User: The target is the sulfur relay protein TusB/DsrH from Ferrimonas: MTVLHTLSRLAGSPAALADTLAYLTPGSALMLYQDAVAMAAQPRFAEVLAPYSLFLLGPDLQARGLTAVLPATTVDYPGFVALTLQYDNVQAW

The starting nanobody, numbered sequentially along its chain, is: QLQLVESGGGLVQAGGSMRLSCAASRNIVDVVTGWHRQAPGKQRELVAKIALGVILYADSVKGRFTISRDNTKNTVYLQMNSLKVEDTAVYYCAAFDFRRNRNYWGQGTQVTVSS

A model of the two together, with the target as the first chain:
């Protein structure tokens, strides 16, 4: 796995998220942080996000009072840094 | 916007040393920075990354290359020692800005290692 994909914004709908991720290969690593963590706290995004290996920034969930309801790996700030180092490229969306 | 400008490339003989610099146009404290390279006919590959005191090297350069960063000068360095012909490539400075969720690349600088 050579690319970490990062999203920072909450999609307006599951359809909008699906459009954003239309070219992303299933199984890709997808890091959600800032407002994007809210998508992991809402079941309506589950089907669109299910194909991907999800990471969430725990502090951003906590700051928004959210609990993840989708399968994901939660990392702290040092963990996010480590992820960006583990992948050859970081691709921001 | 973050602009990255590489310098320091050129011709060097095998076994020699070279230092690359990457000047950033603004503060890089919250930015992952690093170096990638692309040899003729090959895909771009990671060389080294540095963020928040954590450093990673590609296996092919461990022990020979050192990445460092001076946040007061907004500059990232790559010290390359014991250079080999296979290190010949265009070297690119790269950045990922956590705060803005954005990627940035420099224009590249050529490093040529002659036998």
């Amino acid at each position: 796995m050579t690319v970490l994909h990062t999203l920072s914004r909450l999609a307006g709908s599951p359809a909008a998220l699906a459009d954003t991720l239309a070219y992303l290969t299933p199984g890709s690593a997808l890091m959600l942080y800032q407002d994007a963590v809210a998508m992991a706290a809402q079941p309506r995004f589950a089907e669109v996000l299910a194909p991907y290996s999800l990471f969430l920034l725990g502090p951003d969930l906590q700051a928004r009072g959210l609990t993840a309801v989708l399968p994901a790996t939660t990392v702290d700030y040092p963990g996010f840094v480590a992820l960006t180092l583990q992948y050859d490229n970081v691709q921001a969306w | 916007q973050l602009q990255l400008v590489e310098s320091g490339g050129g011709l060097v003989q095998a076994g020699g040393s070279m230092r690359l610099s990457c000047a950033a146009s603004r503060n890089i404290v919250d930015v992952v920075t690093g170096w990638h390279r692309q040899a003729p006919g090959k895909q771009r590959e990671l060389v080294a990354k540095i963020a928040l005191g954590v450093i990673l090297y590609a296996d092919s350069v461990k022990g020979r290359f050192t990445i460092s960063r001076d946040n007061t000068k907004n500059t990232v360095y790559l010290q390359m020692n014991s250079l080999k012909v296979e290190d010949t490539a265009v070297y690119y400075c790269a950045a990922f800005d956590f705060r803005r969720n954005r990627n940035y690349w420099g224009q590249g600088t050529q490093v040529t290692v002659s036998s």

Model: Every structure and effect on binding described here comes from computation rather than experiment.

User: L56V: good idea or bad idea for binding?

Model: Good idea; predicted affinity rises, and this mutant becomes the current lead. Leucine and valine at this CDR2 position both only graze the target's Leu85, so the contacts don't explain the gain.

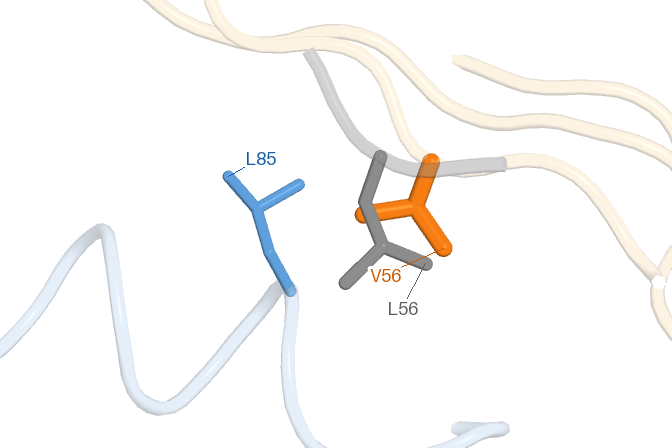
L56V beside target Leu85, with the old side chain in gray, the new one in orange and the target in blue. Dashes in these pictures mark polar contacts in a single prediction; the text counts only contacts that most of the models share.

User: Assess whether F96R damages binding to the target.

Model: It does; predicted binding suffers badly. In CDR3, Phe96 rests against the target's Thr6, Phe80, Thr84 and Val90, whereas the arginine mutant cannot be placed reliably on the target. This largely nonpolar patch probably suits an aromatic ring much better than a charged group.

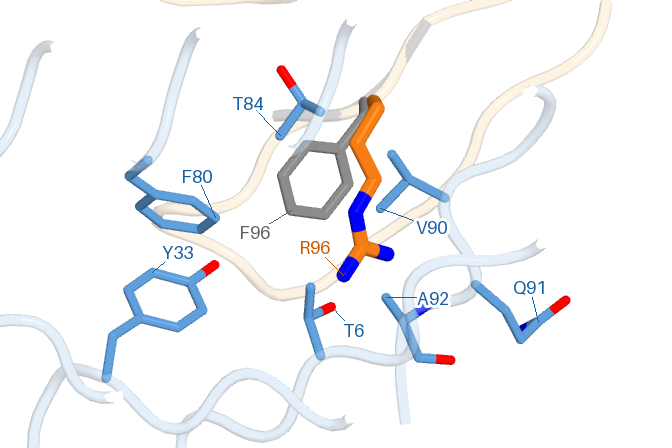
F96R laid onto the earlier design's pose, with target Thr6, Phe80, Thr84 and Val90.

User: How would you characterise the impact of V32D/A51Y on the bound state?

Model: The modelled bound state is strongly destabilised. In CDR1, Val32 brushes the target's Thr84 and Leu85, while aspartate reaches only Thr84. In CDR2, Tyr51 presses on target Val81, which alanine only skims. Other binder residues lose out: Leu52 leaves Val81, Phe96 leaves Thr84, and Lys49 loses its hydrogen bond to the Tyr87 backbone. Either charge or bulk beside this target helix could be responsible.

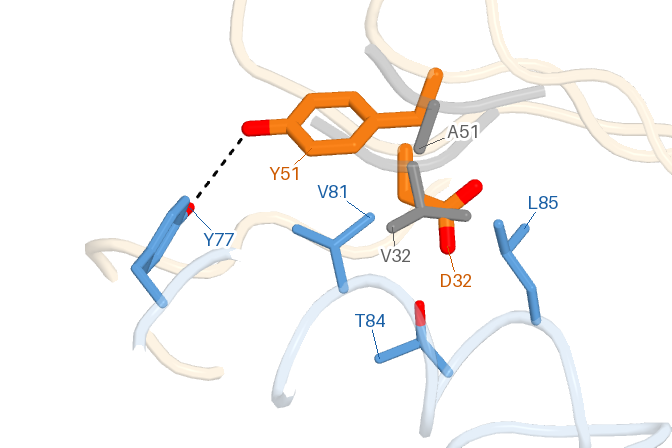
V32D/A51Y near target Val81, Thr84 and Leu85.

User: Is F98L/N103W a good idea or a bad one?

Model: A bad one; computed binding drops sharply. Both mutations lie in CDR3. Leu98 keeps the contacts with target Tyr33 and Phe80 but gives up Val81 and Thr84. Asn103 hydrogen-bonds to the target backbone at Val90 and Ala92 and lies against Gln91, whereas tryptophan bonds and packs only with Val90. The binder's Phe96 also loses Thr6, and its Asn101 loses a bond to Ser8. This pair alone cannot show which mutation is to blame.

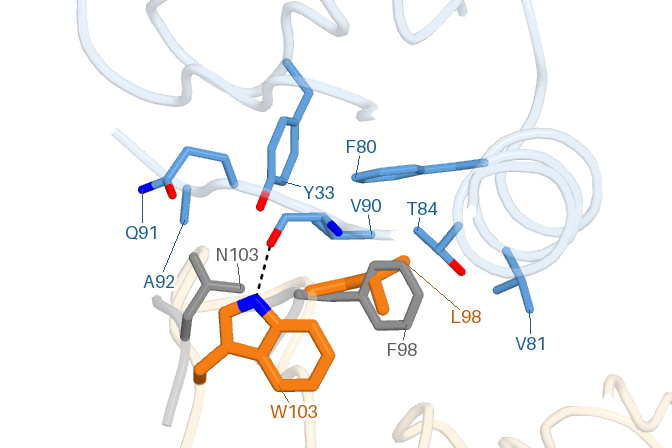
F98L/N103W with target Phe80, Val81, Thr84, Val90 and Ala92.

User: Does D97S/F98V damage binding?

Model: It does; binding is predicted to suffer. At CDR3 position 97, aspartate and serine both make only glancing contact with target Tyr33. Val98 retains its backbone bond to Tyr33 and its packing against Phe80, but no longer reaches Val81 or Thr84. The binder's Ala51 settles against Leu85, while its Asn103 loses the bond to the Ala92 backbone. The cost cannot be assigned to either mutation alone.

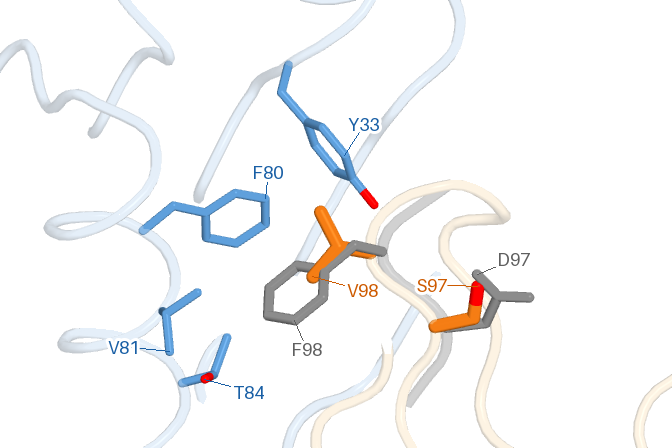
D97S/F98V with target Tyr33, Phe80, Val81 and Thr84.

User: What does V54L/F98L do to the bound state?

Model: It is predicted to be stabilised, so both mutations join L56V in the current lead. In CDR2, Leu54 lies against target Leu85, as valine does. Leu98 again keeps Tyr33 and Phe80 while releasing Val81 and Thr84, so phenylalanine's extra reach appears dispensable here. The longer side chain at 54 may fit the helix better, but neither mutation is tested alone.

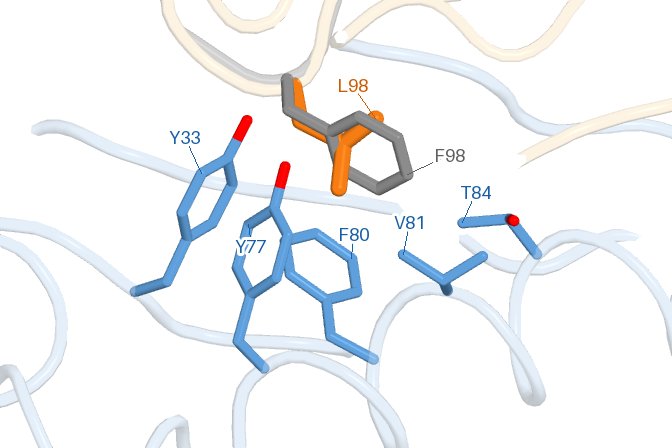
The F98L mutation with target Tyr33, Phe80, Val81 and Thr84.

User: N101W: good or bad for binding?

Model: Bad; predicted binding falls steeply. Asn101 in CDR3 hydrogen-bonds to the target's Thr6, Ser8 and Tyr33 side chains and to the backbone of Thr6 and Trp93, while also nestling against Ala92. With tryptophan, no dependable bound arrangement emerges. Its large ring probably cannot reproduce the bonding of a compact amide.

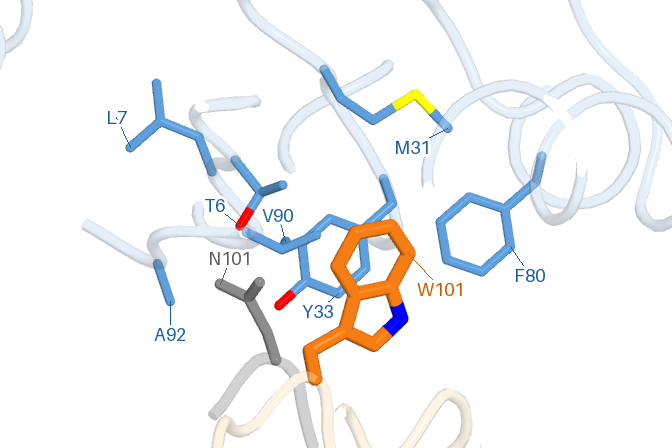
N101W among target Thr6, Tyr33, Phe80 and Ala92.

User: Assess whether N101L harms binding.

Model: It does, severely, in the prediction. Asparagine's network around target Thr6, Ser8 and Tyr33 gives way to a complex of uncertain geometry. Leucine is similar in size but its side chain cannot hydrogen-bond, which suggests that this site needs polarity as well as fit.

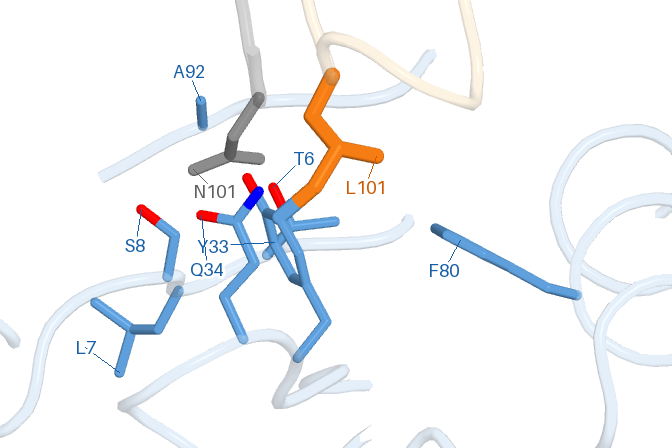
N101L among target Thr6, Ser8, Tyr33 and Ala92.

User: How does A51F/L52V affect the bound state?

Model: Its computed stability is essentially unaltered, and the current lead stays. Within CDR2, Phe51 leans on target Val81, which alanine hardly reaches, while shortening Leu52 removes that residue's contact with Val81. The binder's Lys49 gains a bond to the Asp88 backbone. One hydrophobic contact may simply replace another, and a ring at 51 seems tolerable in this pairing.

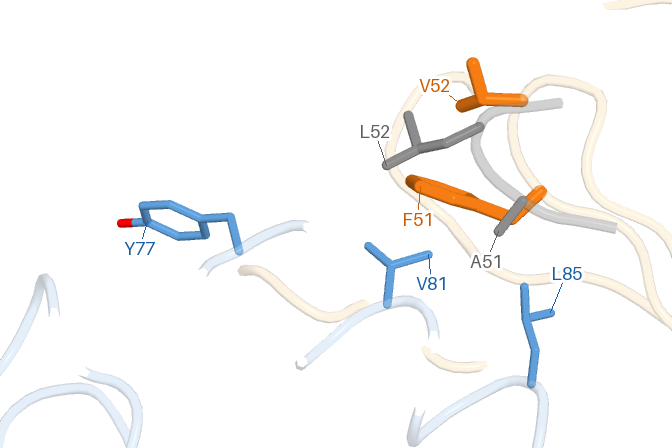
A51F/L52V near target Tyr77, Val81 and Leu85.

User: R99S: good idea or bad idea?

Model: Neither, really. Predicted binding holds steady, and the current lead keeps Arg99. This CDR3 residue bonds to target Gln34 through its own backbone, which serine can do too.

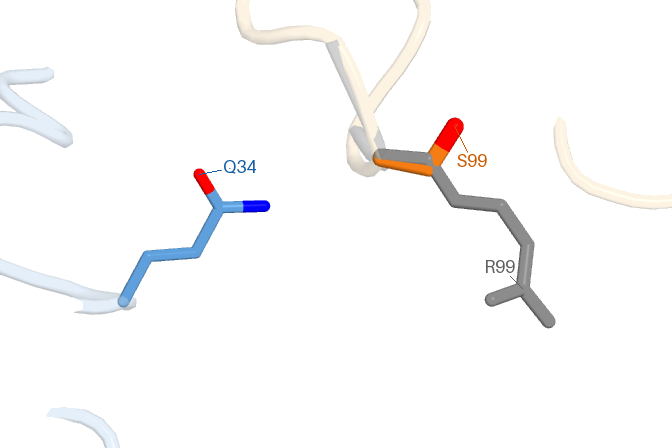
R99S beside target Gln34.

User: Is N101R damaging to binding?

Model: It is; modelled binding suffers greatly. Where asparagine bonds closely with target Thr6, Ser8 and Tyr33, arginine leaves the nanobody without a convincing placement. Polarity alone seems insufficient: arginine is long and charged, and lacks the amide's ability to accept a hydrogen bond.

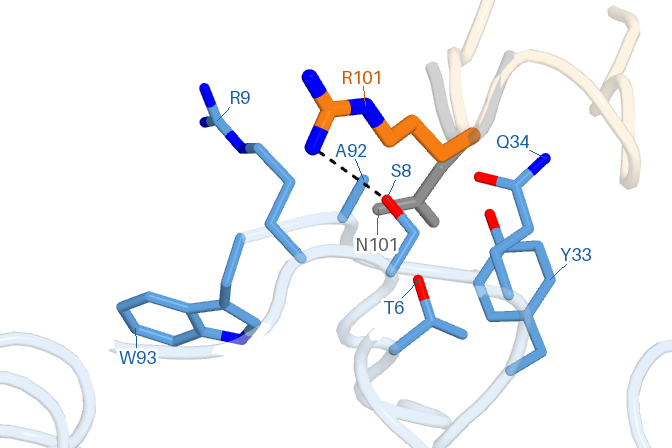
N101R with target Thr6, Ser8, Arg9, Tyr33 and Trp93.

User: How would you characterise the impact of N103W by itself?

Model: The predicted bound state is heavily destabilised. Tryptophan keeps the bond to the target's Val90 backbone and packs there, but loses the bond to Ala92. The binder's framework His36 also loses its bonds to Asp88 and Asn89, and its Phe96 parts from Phe80. The bulky ring may shift the nanobody against this target strand, which could be enough to explain the F98L/N103W result.

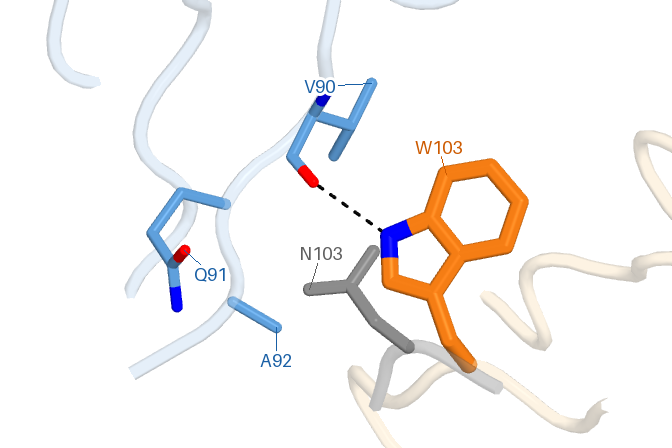
N103W beside target Val90, Gln91 and Ala92.

User: Is F96Y/R99I good or bad for binding?

Model: Neither; computed affinity stays about level, and the pair is not carried forward. Tyr96 preserves the ring's packing against target Thr6, Phe80, Thr84 and Val90 and adds hydrogen bonds to Thr6 and Tyr33. Ile99 keeps the backbone bond to Gln34. The new bonds may only repay the cost of taking a hydroxyl out of water, though the two mutations could also offset each other.

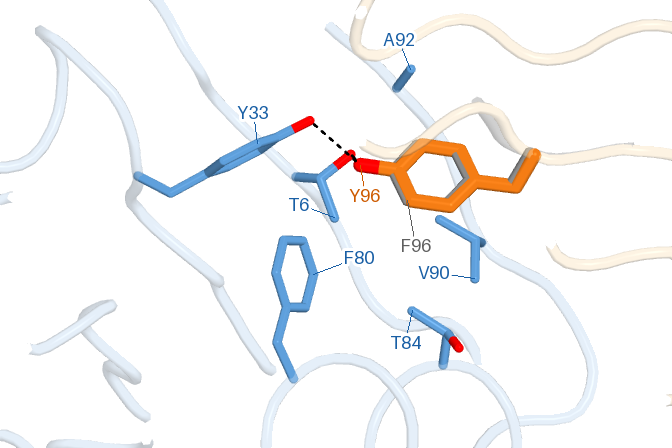
The F96Y mutation with target Thr6, Tyr33, Phe80, Thr84 and Val90.

User: Assess whether N103R damages binding.

Model: It does; expected binding weakens. Arginine trades asparagine's bonds to the target backbone at Val90 and Ala92 for one to Asn89. The binder's His36 loses its own bond to Asn89, while its Lys49 gains one to the Leu85 backbone. A short amide seems better matched to this strand than either larger replacement.

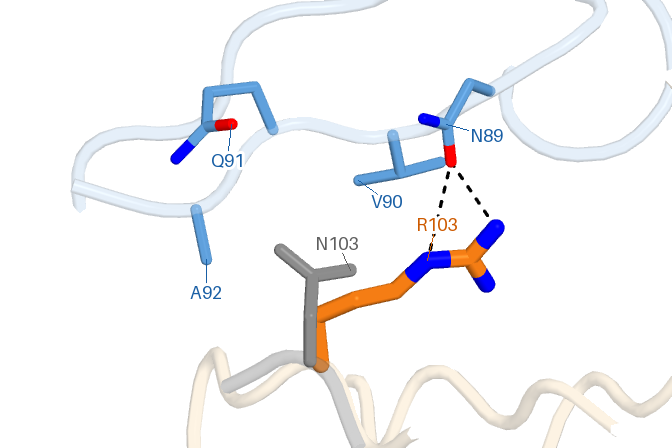
N103R along target Asn89, Val90, Gln91 and Ala92.

User: What is the impact of D30M on the bound state?

Model: The modelled bound state is about as stable as before, so the current lead is unchanged. Neither aspartate nor methionine at this CDR1 position makes lasting contact with the target, which probably explains the indifference.

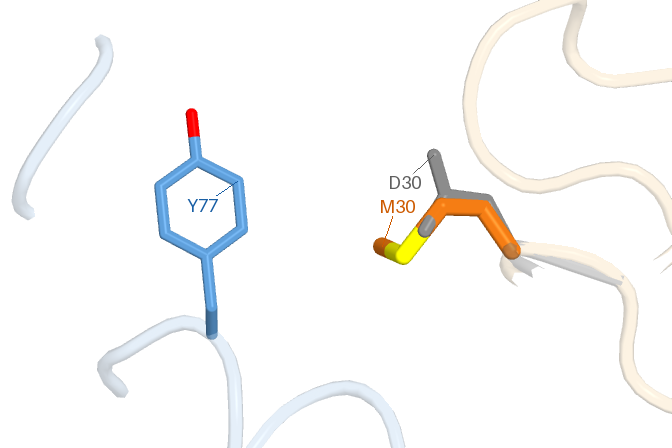
D30M shown with target Tyr77.

User: N101S: good idea or bad idea for binding?

Model: Bad idea; predicted affinity drops a long way. Serine keeps a hydrogen bond to target Tyr33 but loses those to Thr6, Ser8 and Trp93, along with asparagine's packing. The binder's Phe96 also slips off Thr6. Serine is polar, but apparently too short to span the site.

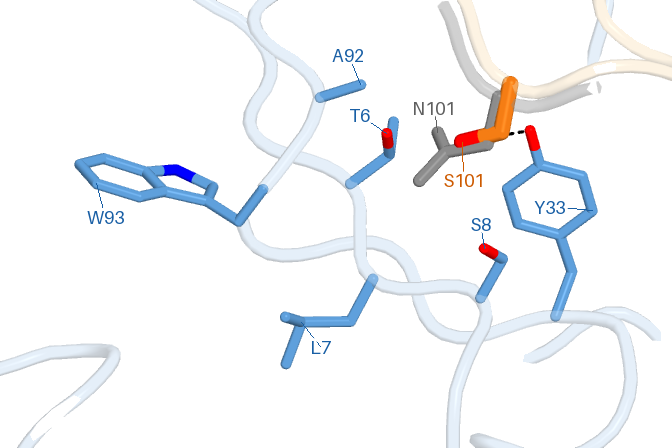
N101S among target Thr6, Ser8, Tyr33 and Trp93.

User: Does N101G hurt binding to the target?

Model: It does; computed binding is far weaker, and the mutant has no well-defined position on the target. Glycine removes the side chain that links target Thr6, Ser8, Tyr33 and Trp93, and may also loosen the loop. Crowding alone therefore seems unlikely to explain this position's sensitivity.

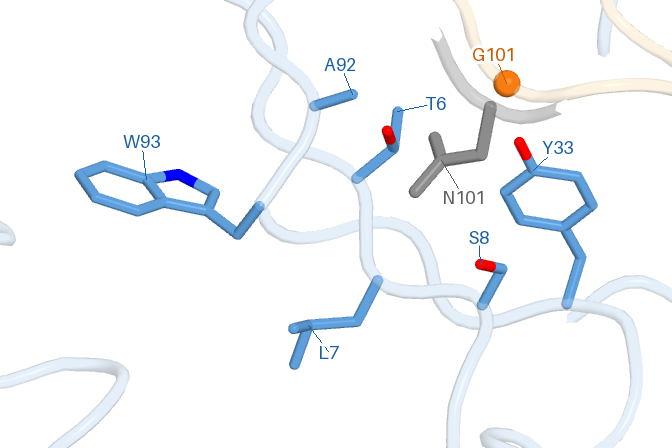
N101G with target Thr6, Ser8, Tyr33 and Trp93.

User: How would you characterise the effect of V56R on the bound state?

Model: The bound state is predicted to be stabilised, and this mutant becomes the current lead. In the preceding lead, Val56 simply rests against target Leu85. Arginine keeps that contact, hydrogen-bonds to the backbone of Leu85, Gln86 and Tyr87, and forms a salt bridge with Asp88. The binder's Lys49 gains a bond to the Asp88 backbone, and its Leu54 moves from Leu85 to Ala82. A long, positive side chain plausibly suits this helix end, where backbone carbonyls lie near an acidic residue.

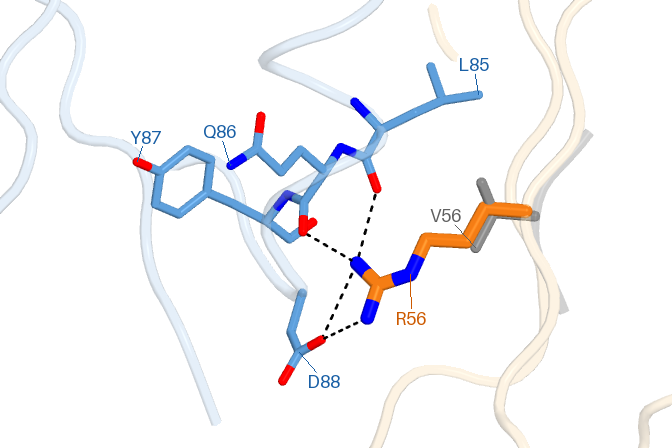
V56R with target Leu85, Gln86, Tyr87 and Asp88.

User: Which design ranks highest overall?

Model: The current lead, which differs from the start by V54L/L56R/F98L. It is predicted to bind far better than the starting nanobody, with a confidently modelled interface.

Its sequence is: QLQLVESGGGLVQAGGSMRLSCAASRNIVDVVTGWHRQAPGKQRELVAKIALGLIRYADSVKGRFTISRDNTKNTVYLQMNSLKVEDTAVYYCAAFDLRRNRNYWGQGTQVTVSS

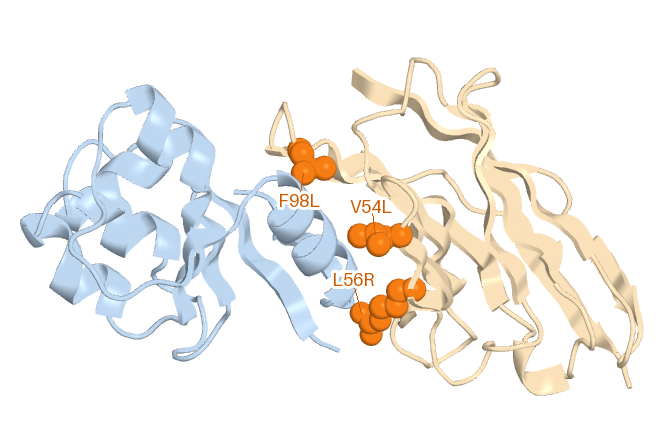
The whole final complex, with the target in pale blue, the binder in pale orange and the side chains that differ from the start as orange spheres.

User: What does this target want from a binder?

Model: The predictions favor a CDR3 that combines precise hydrogen bonding with aromatic packing. Asparagine at 101 fits the polar site around target Thr6, Ser8, Tyr33 and Trp93, and every replacement tried is far worse. Asparagine at 103 suits the target backbone at Val90 and Ala92. Position 96 favors a ring against Phe80, Thr84 and Val90, either phenylalanine or, apparently, tyrosine. Leucine serves at 98, at least alongside Leu54, while 99 binds through its backbone and accepts varied side chains.

In CDR2, the predictions favor hydrophobic residues at 52 and 54 along the target helix, and arginine at 56 reaching the helix end and Asp88. The binder's Lys49, His36 and Leu46 engage the same region, though no mutant tests them. The changes to avoid are arginine at 96, bulky residues at 103, replacement of Asn101, and the pairs V32D/A51Y and D97S/F98V.